# Fitting a nanobody to CutA

Charged and greasy groups make different demands on a binder. A carboxylate gives up its water reluctantly and needs a polar partner in return, while an aromatic ring is readily covered by a surface of matching shape. This site on CutA, a divalent-cation tolerance protein from Bacillota, mixes both kinds of group along its strands, loops and helices.

Target sequence: MKYCMIEVAFGIKKEANKAVDELLNKRLVASCQILESNSIWNWKQKREQSKEYIVLMKTQFYLQNKIYNVIKNIHSYECFEFAVFELSSCNEDYLNWIESETNK

Starting nanobody (VHH): EVQLQESGGGLVQAGGSLRLSCAASGSTISTKSIGWYRQAPGKQREVVAVIKSDGGASYVDSVKGRFTISRDNAKNTVYLQMNSLKPEDTAVYYCNVAASLGIGYDEWGKGTLVTVSS

Folding the sequences together gives this model.
Amino acid sequence: MKYCMIEVAFGIKKEANKAVDELLNKRLVASCQILESNSIWNWKQKREQSKEYIVLMKTQFYLQNKIYNVIKNIHSYECFEFAVFELSSCNEDYLNWIESETNK
Amino acid sequence: EVQLQESGGGLVQAGGSLRLSCAASGSTISTKSIGWYRQAPGKQREVVAVIKSDGGASYVDSVKGRFTISRDNAKNTVYLQMNSLKPEDTAVYYCNVAASLGIGYDEWGKGTLVTVSS
Repeated sequence: MKYCMIEVAFGIKKEANKAVDELLNKRLVASCQILESNSIWNWKQKREQSKEYIVLMKTQFYLQNKIYNVIKNIHSYECFEFAVFELSSCNEDYLNWIESETNK
Repeated sequence: EVQLQESGGGLVQAGGSLRLSCAASGSTISTKSIGWYRQAPGKQREVVAVIKSDGGASYVDSVKGRFTISRDNAKNTVYLQMNSLKPEDTAVYYCNVAASLGIGYDEWGKGTLVTVSS
């Protein structure tokens, strides 16, 4: 069984909150953390930055496509950051909890 | 390629209303999520409202209930109706494709200045 953290960026806080609520209710994620960020990048040779809300999710790896589809339906942005990080190690109590809360 | 032009800004007293227009040329925006953004002097540009291709709208808390974003696909145009304006709404307003990290942005236009006097 593989476990992961998934990272998603939102521009609008209420959309991040809605996504977290729906994913938890559907048992697609075990937990979420919402962080504010100052996102910074280059676009057409200009430095851009924006306030964003980063959602960090802990779940089982095989659920990532279902999670993406839920987020895409909520996210208002045309394109958005969705990144999956496989957990190379994690304490067993937490892995057991992830499995028990997301067994679909 | 699509070009977006903002218009409809001006000077208005607090409590007043303005309607901003984001007119697209070159190609259709009917399939795109479009955002209105604003930048006050000395501050970062921030999103205020986004409209999806299906007409679904999202707002930041500071404008919810006062601003309404809408689209007219026949005119290839997105609007921002701003009611109950406050001095803190004073900014240059821009429209663009709503995207994280600029992925899929068009070139930023000159924007349209909104000044709300007390």

Every structure and outcome here comes from computer prediction, with nothing measured in the lab. Residues are numbered sequentially along each chain, not by an antibody scheme. Mutations are always in the binder, and the starting design is the first running best.

## Variant 1

Binding is evaluated for p.Thr31Trp + p.Val50Leu, which is predicted to hurt it. Binder Thr31, in CDR1, only grazes target Glu78, while Val50, in CDR2, rests against target Ile12, Ser76 and Tyr77. Both replacements add bulk, which may crowd the interface, but the variant has no reliable pose in which to check this. The starting design stays.

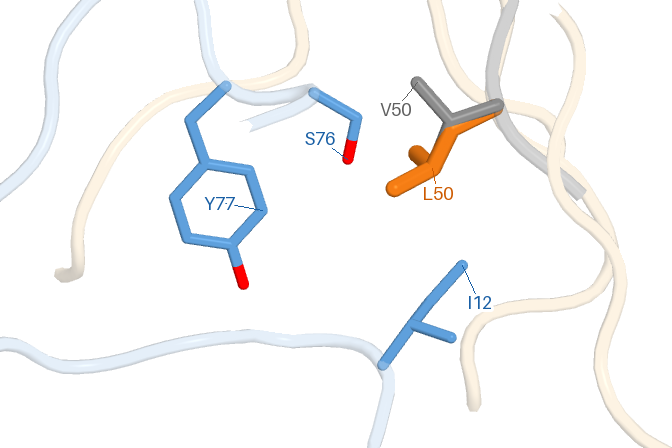
The p.Val50Leu mutation beside target Ile12, Ser76 and Tyr77, with the old side chain gray, the new one orange and target residues blue. The close-ups each come from a single predicted structure, whose polar contacts are dashed; the text follows the consensus of the predictions, so the two can differ.

## Variant 2

Introducing p.Ser100Ala + p.Gly102Tyr decreases predicted affinity. In the binder's CDR3, Ser100 hydrogen-bonds to target Glu52, lies against Tyr77 and Phe80, and pairs backbones with Cys79. Gly102 just brushes target Trp41 and Trp43. Alanine removes a hydroxyl, a plausible cost, but the model cannot place this variant confidently and neither mutation can be blamed alone.

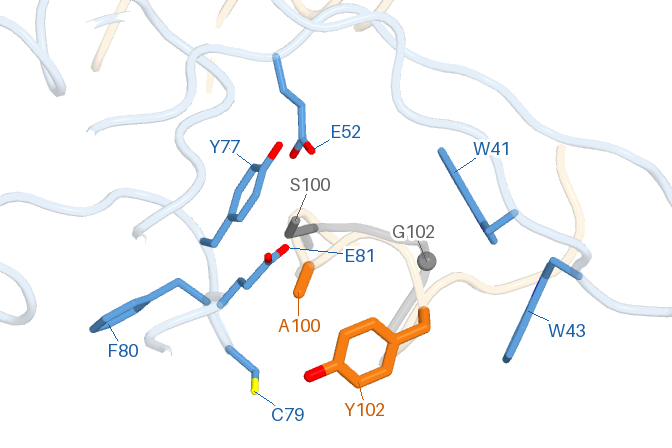
Mutations p.Ser100Ala + p.Gly102Tyr near target Trp41, Trp43, Glu52 and Tyr77.

## Variant 3

With p.Ala99Val + p.Ser100Tyr, the predicted interface is worse than that of the running best. Binder Ala99 has only glancing contact with target Tyr77 and Cys79. Tyrosine at 100 retains a hydroxyl but holds it much farther from the backbone, perhaps too far to serve target Glu52. No dependable pose emerges.

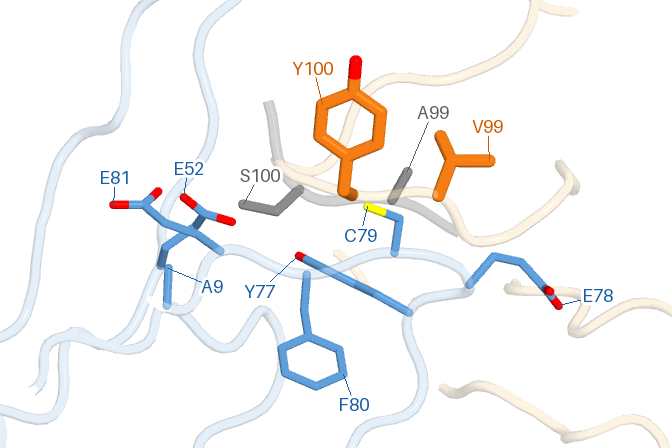
Mutations p.Ala99Val + p.Ser100Tyr near target Glu52, Tyr77 and Cys79.

## Variant 4

The binder bearing p.Thr31Arg + p.Ser100Thr is expected to engage less tightly than the running best. On paper, arginine could pair with target Glu78, and threonine keeps a short hydroxyl for target Glu52. Yet the pose is uncertain, so perhaps even an extra methyl at 100 is awkward, or position 31 dislikes bulk.

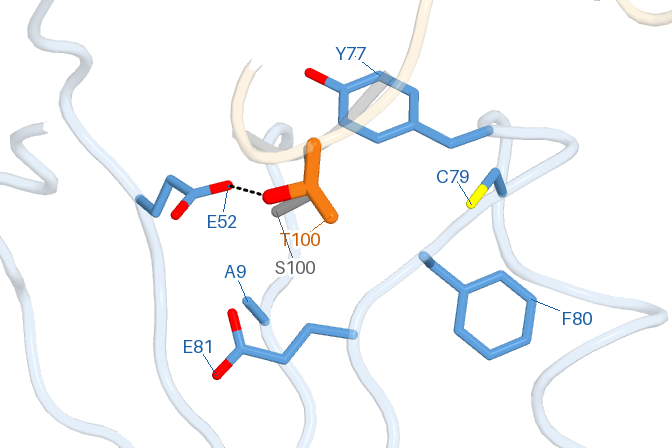
The p.Ser100Thr mutation near target Glu52, Tyr77 and Phe80.

## Variant 5

The pair p.Lys32Thr + p.Ser100Lys hurts predicted binding. Binder Lys32, in CDR1, skims target Glu78. The mutations remove its positive charge and put one near target Glu52, without yielding a trustworthy pose. Taken together, the substitutions at 100 suggest a preference for serine's size and polarity, though each has a companion mutation.

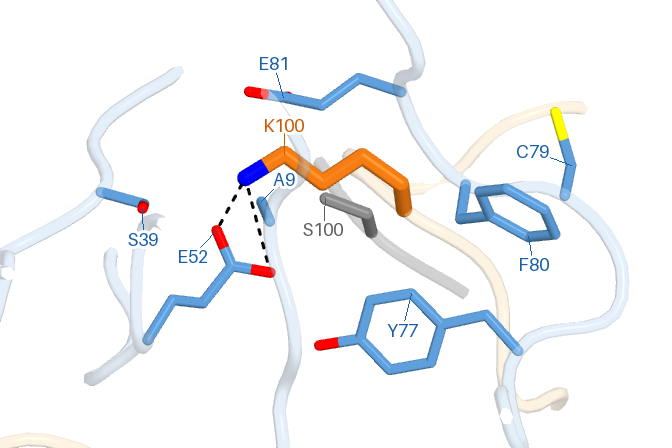
The p.Ser100Lys mutation near target Glu52, Tyr77 and Glu81.

## Variant 6

Introducing p.Leu101Arg + p.Asp106Asn increases predicted affinity. Binder Leu101, in CDR3, lies on target Trp41 and hydrogen-bonds to it through its own backbone. Arginine keeps both contacts and adds salt bridges to target Glu52 and Glu81: its hydrocarbon stem suits the ring, and its charged tip suits the acids.

Binder position 106 grazes target Trp43 before and after, while framework Gln44 gains contact with target Ser50. The salt bridges are the likeliest explanation, although removing a negative charge near an acidic surface may also help. This variant becomes the running best.

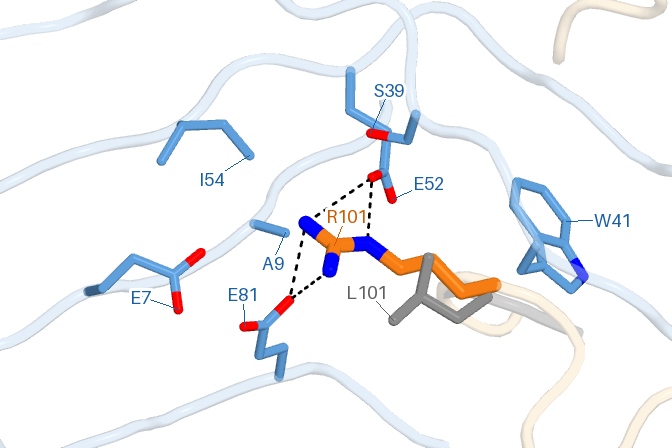
The p.Leu101Arg mutation among target Trp41, Glu52 and Glu81.

## Variant 7

For p.Gly102Tyr + p.Tyr105Leu, the predicted interface is better than that of the running best. Binder Gly102 now offers target Trp43 a backbone hydrogen bond. Tyrosine keeps it and spreads a ring across target Trp41, Trp43 and Glu48, while Leu105 gives up most of Tyr105's contact with Trp43.

In effect, a ring moves along CDR3 to where it seems to cover more. Its different showing in variant 2 may reflect the accompanying mutations. Binder Ser33 also gains a hydrogen bond to target Glu78, while Gln44 leaves target Ser50 and Lys51. Both mutations are carried forward.

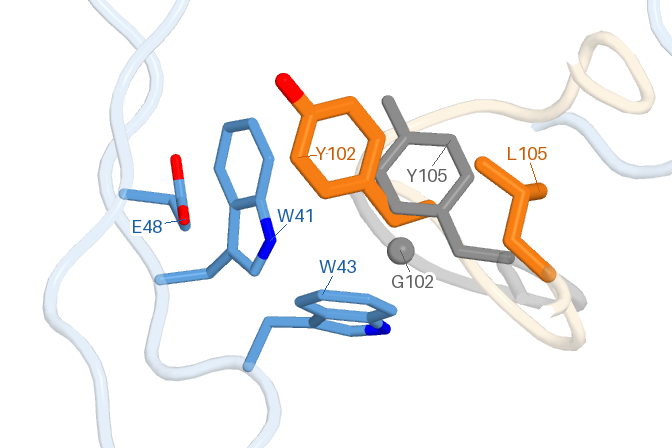
Mutations p.Gly102Tyr + p.Tyr105Leu beside target Trp41, Trp43 and Glu48.

## Variant 8

The binder bearing p.Ala99Ser + p.Arg101Ala is predicted to engage far less tightly than the running best, and has no convincing pose. Binder Ala99 makes little contact, so the simpler inference concerns position 101. A methyl group can neither cover target Trp41 as arginine does nor pair with Glu52 and Glu81.

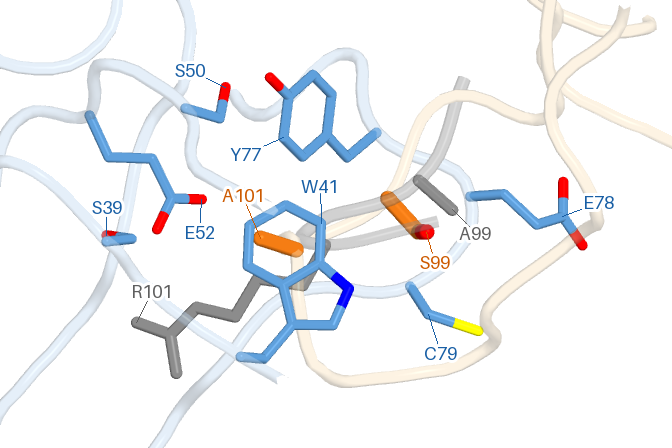
Mutations p.Ala99Ser + p.Arg101Ala near target Trp41, Glu52 and Tyr77.

## Variant 9

Evaluating p.Val50Asp + p.Arg101Tyr gives a large predicted loss of binding. Aspartate puts a charge where binder Val50 nestles against target Ile12 and Tyr77, and tyrosine cannot form Arg101's salt bridges. Either could be costly, and the pose is too uncertain to separate them.

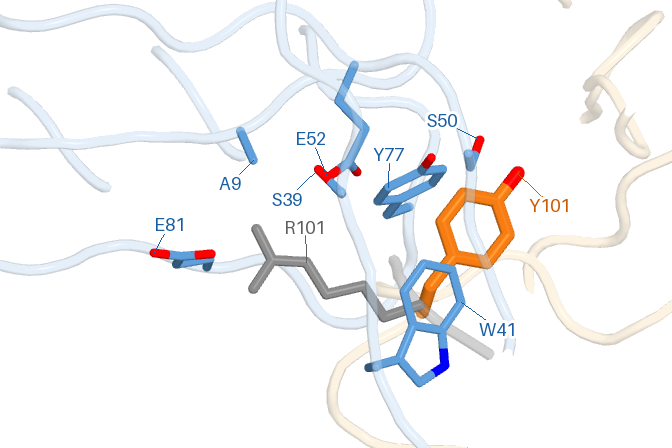
The p.Arg101Tyr mutation near target Trp41, Glu52 and Glu81.

## Variant 10

Introducing p.Ser58Pro + p.Tyr102Val sharply decreases predicted affinity. Binder Ser58, in CDR2, touches target Ile12 and hydrogen-bonds to Glu15. Proline lacks its hydroxyl and constrains the backbone, while valine is probably too short to replace Tyr102 across the target's tryptophans. The model finds no reliable arrangement.

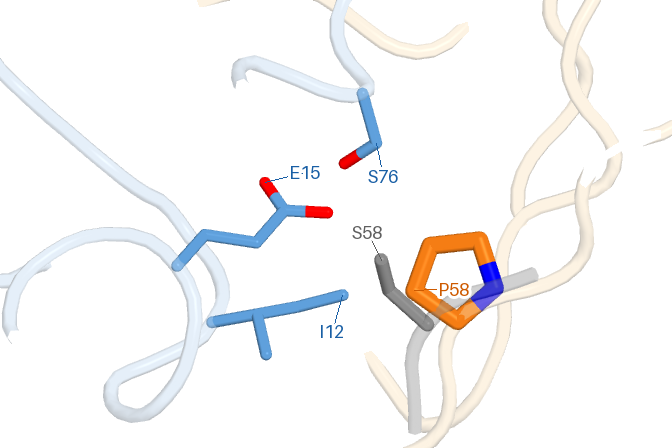
The p.Ser58Pro mutation beside target Ile12, Glu15 and Ser76.

## Variant 11

With p.Lys32Pro + p.Ser58Ala, the predicted interface is far worse than that of the running best. Binder Pro32 sits more closely against target Glu78 than lysine does, but Ala58 loses the hydrogen bond to target Glu15 and only skims Ile12. Binder Tyr102 also loses its backbone bond to target Trp43. As in variant 10, the hydroxyl at 58 may be missed, though proline could also distort CDR1.

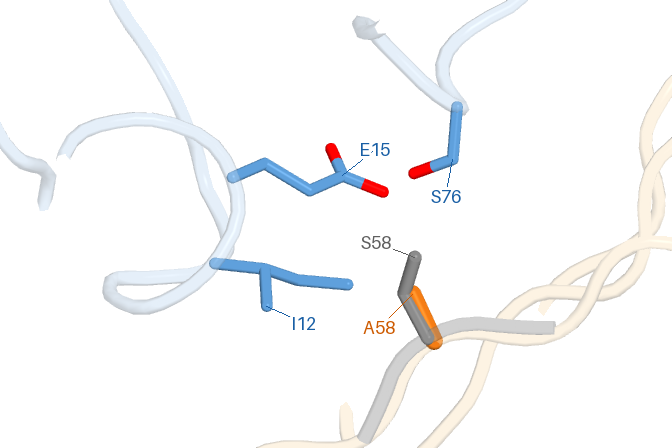
The p.Ser58Ala mutation beside target Ile12, Glu15 and Ser76.

## Variant 12

The binder bearing p.Ala98Ile + p.Asn106Asp is expected to engage much less tightly than the running best. Binder Ala98 fits against target Tyr77 and pairs backbones with Glu78. Such pairing needs a close approach, which isoleucine may obstruct, and Asp106 restores a negative charge. Without a credible pose, both explanations remain open.

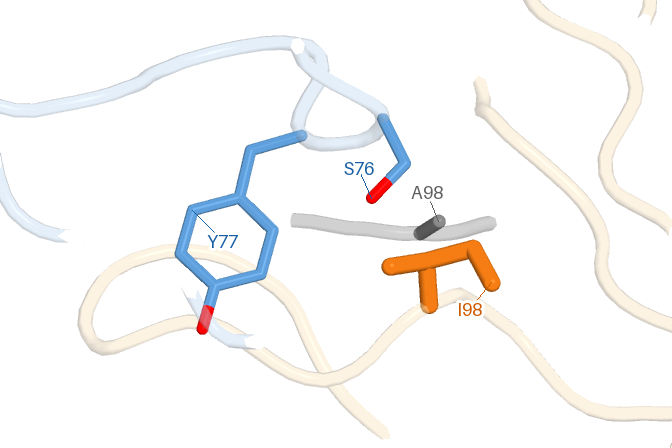
The p.Ala98Ile mutation beside target Ser76 and Tyr77.

## Variant 13

The pair p.Arg101Leu + p.Ile103Met greatly hurts predicted binding and leaves the pose unresolved. Methionine alters the side chain resting on target Cys79. Leucine covers target Trp41 in the starting design but cannot pair with Glu52 or Glu81, so this result fits the idea that charge matters at binder position 101.

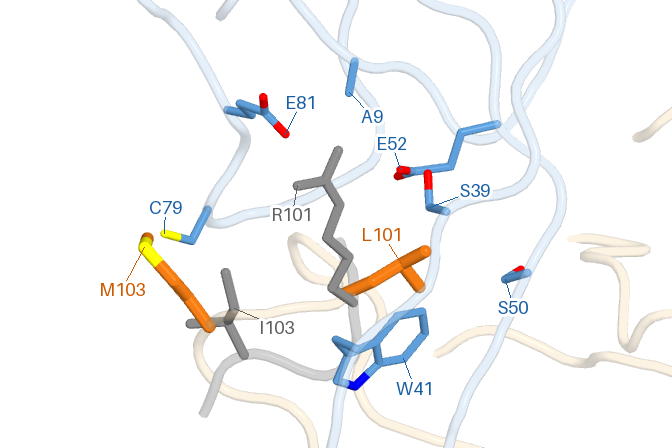
Mutations p.Arg101Leu + p.Ile103Met near target Trp41, Glu52, Cys79 and Glu81.

## Variant 14

Introducing p.Tyr102Phe + p.Ile103Leu lowers predicted affinity steeply. Chemically these are modest changes, and binder Leu103 still touches target Cys79. However, Phe102 leaves target Trp41, Trp43 and Glu48 for Phe80, and binder Trp108 loses target Trp43. The tyrosine hydroxyl or isoleucine's branching may help hold the loop in place.

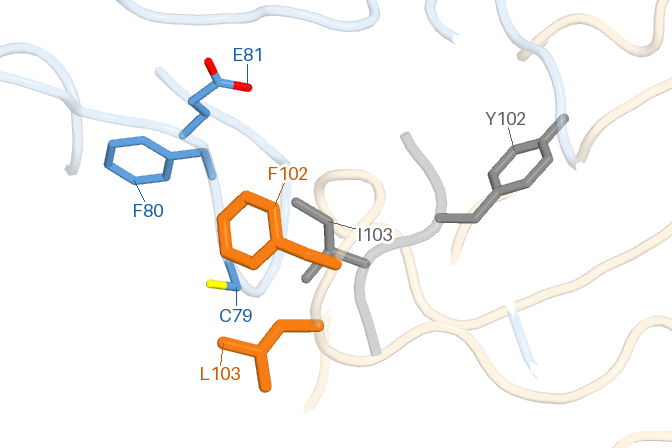
Mutations p.Tyr102Phe + p.Ile103Leu near target Cys79, Phe80 and Glu81, with the old binder laid onto the new pose.

## Variant 15

For p.Val97Ile + p.Ala99Thr, the predicted interface is better than that of the running best. Binder Ile97 leans on target Glu78 as valine does, and Thr99, like alanine, only brushes target Tyr77, Glu78 and Cys79. These unchanged contacts do not explain the gain. Both mutations join the running best.

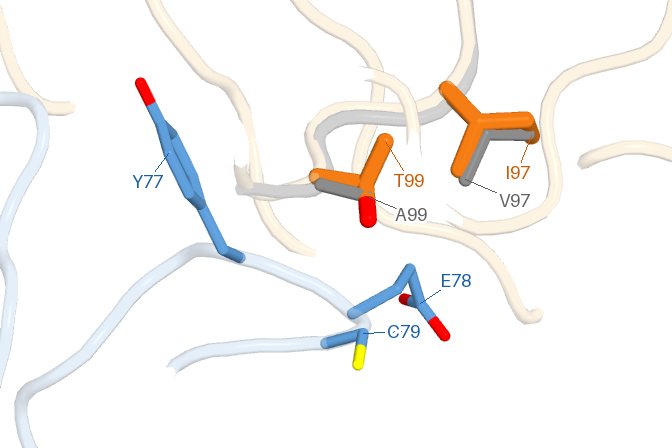
Mutations p.Val97Ile + p.Ala99Thr beside target Tyr77, Glu78 and Cys79.

## Variant 16

The binder bearing p.Lys52Asn + p.Glu107Gln is predicted to engage less tightly than the running best. Binder Lys52, in CDR2, hydrogen-bonds to the backbone of target Asn73 and lies against Ser76. The shorter asparagine keeps no stable contact, suggesting that reach matters. Binder position 107 is peripheral here, and glutamine gives up only a faint touch on target Lys44.

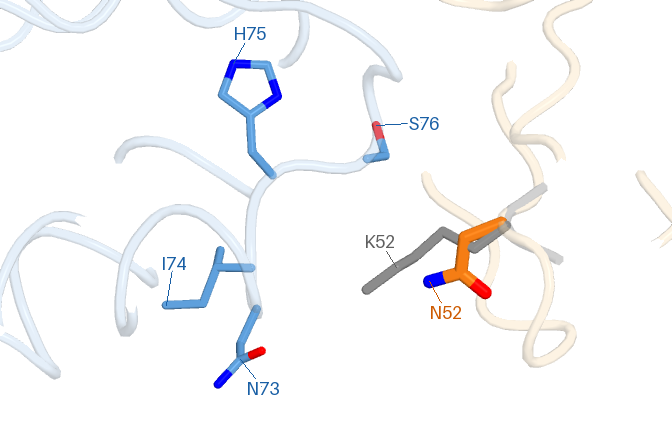
The p.Lys52Asn mutation near target Asn73, His75 and Ser76.

## Variant 17

Evaluating p.Arg101Gly + p.Leu105Phe shows a large drop in predicted binding. Binder Phe105 gains packing on target Trp41, Trp43 and Glu48, and framework Arg45 forms a salt bridge with that glutamate. But Gly101 has no side chain for target Glu52 and Glu81, and hydrogen bonds from binder Ser33 and Lys52 disappear. The new contacts apparently cannot repay these losses.

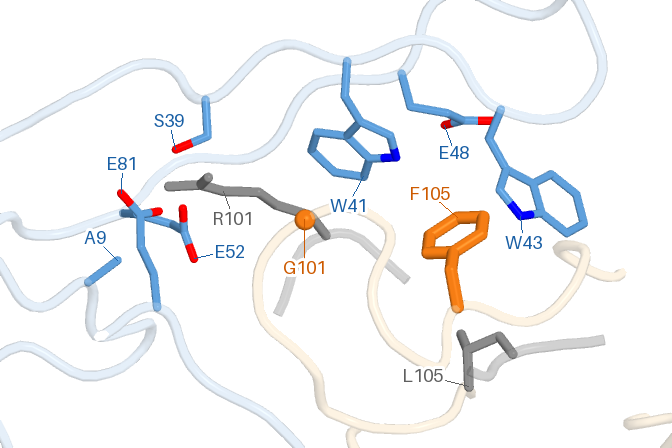
Mutations p.Arg101Gly + p.Leu105Phe near target Trp41, Trp43, Glu48 and Glu52.

## Variant 18

Introducing p.Ser33Arg + p.Arg101Tyr greatly decreases predicted affinity. Binder Arg33 bonds to the backbone of target His75 and Tyr77, replacing serine's side-chain bonds to Ser76 and Glu78. Tyr101 merely grazes target Glu81, with the salt bridges and Trp41 packing gone. Binder Val50 and Ser58 also lose target Ile12, suggesting a wider shift in the pose.

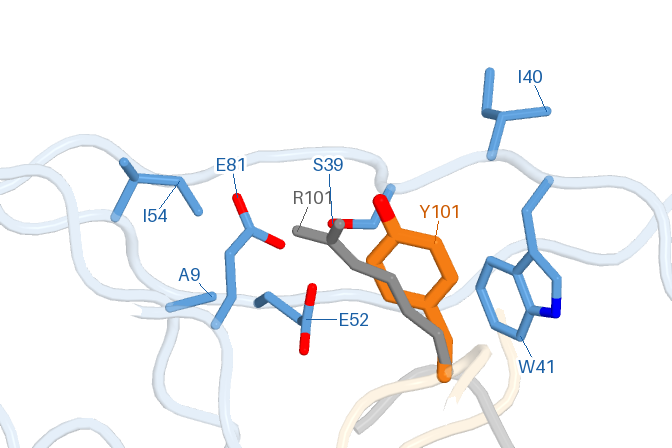
The p.Arg101Tyr mutation near target Trp41, Glu52 and Glu81.

## What this target wants

The overall best is variant 15, which carries p.Val97Ile + p.Ala99Thr + p.Leu101Arg + p.Gly102Tyr + p.Tyr105Leu + p.Asp106Asn. Its interface is confidently modelled and predicted to be far better than the starting one.

Final sequence: EVQLQESGGGLVQAGGSLRLSCAASGSTISTKSIGWYRQAPGKQREVVAVIKSDGGASYVDSVKGRFTISRDNAKNTVYLQMNSLKPEDTAVYYCNIATSRYIGLNEWGKGTLVTVSS

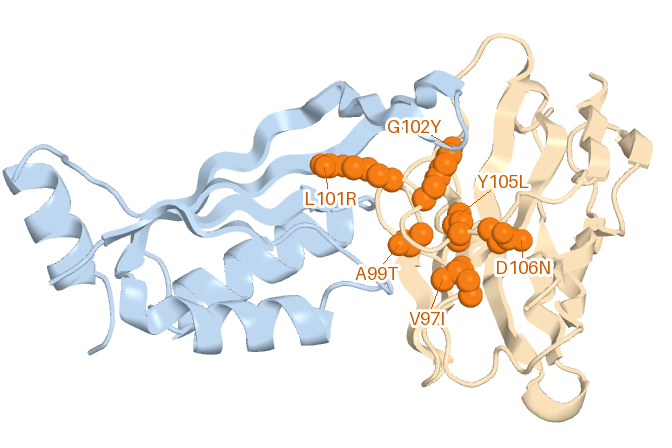
The final complex, with the target pale blue, the binder pale orange and side chains that differ from the start shown as orange spheres.

Because every mutation comes with a partner, preferences at single positions are inferences. The predictions most consistently favor arginine at binder position 101, lying along target Trp41 and pairing with Glu52 and Glu81. Beside it they favor tyrosine at 102 over target Trp41, Trp43 and Glu48, and isoleucine at 103 against Cys79. Small binder residues, Ala98 and Ser100, suit the close backbone pairing with target Glu78 and Cys79, with the serine hydroxyl serving Glu52.

Outside CDR3, the predictions favor short hydroxyl groups at binder positions 33 and 58 for target Glu78 and Glu15, a compact hydrophobe at 50 against Ile12, and lysine's reach at 52 toward the Asn73 backbone. They argue against removing the charge at 101, enlarging 98 or 100, burying an acid at 50, or trading established hydrogen bonds for extra packing.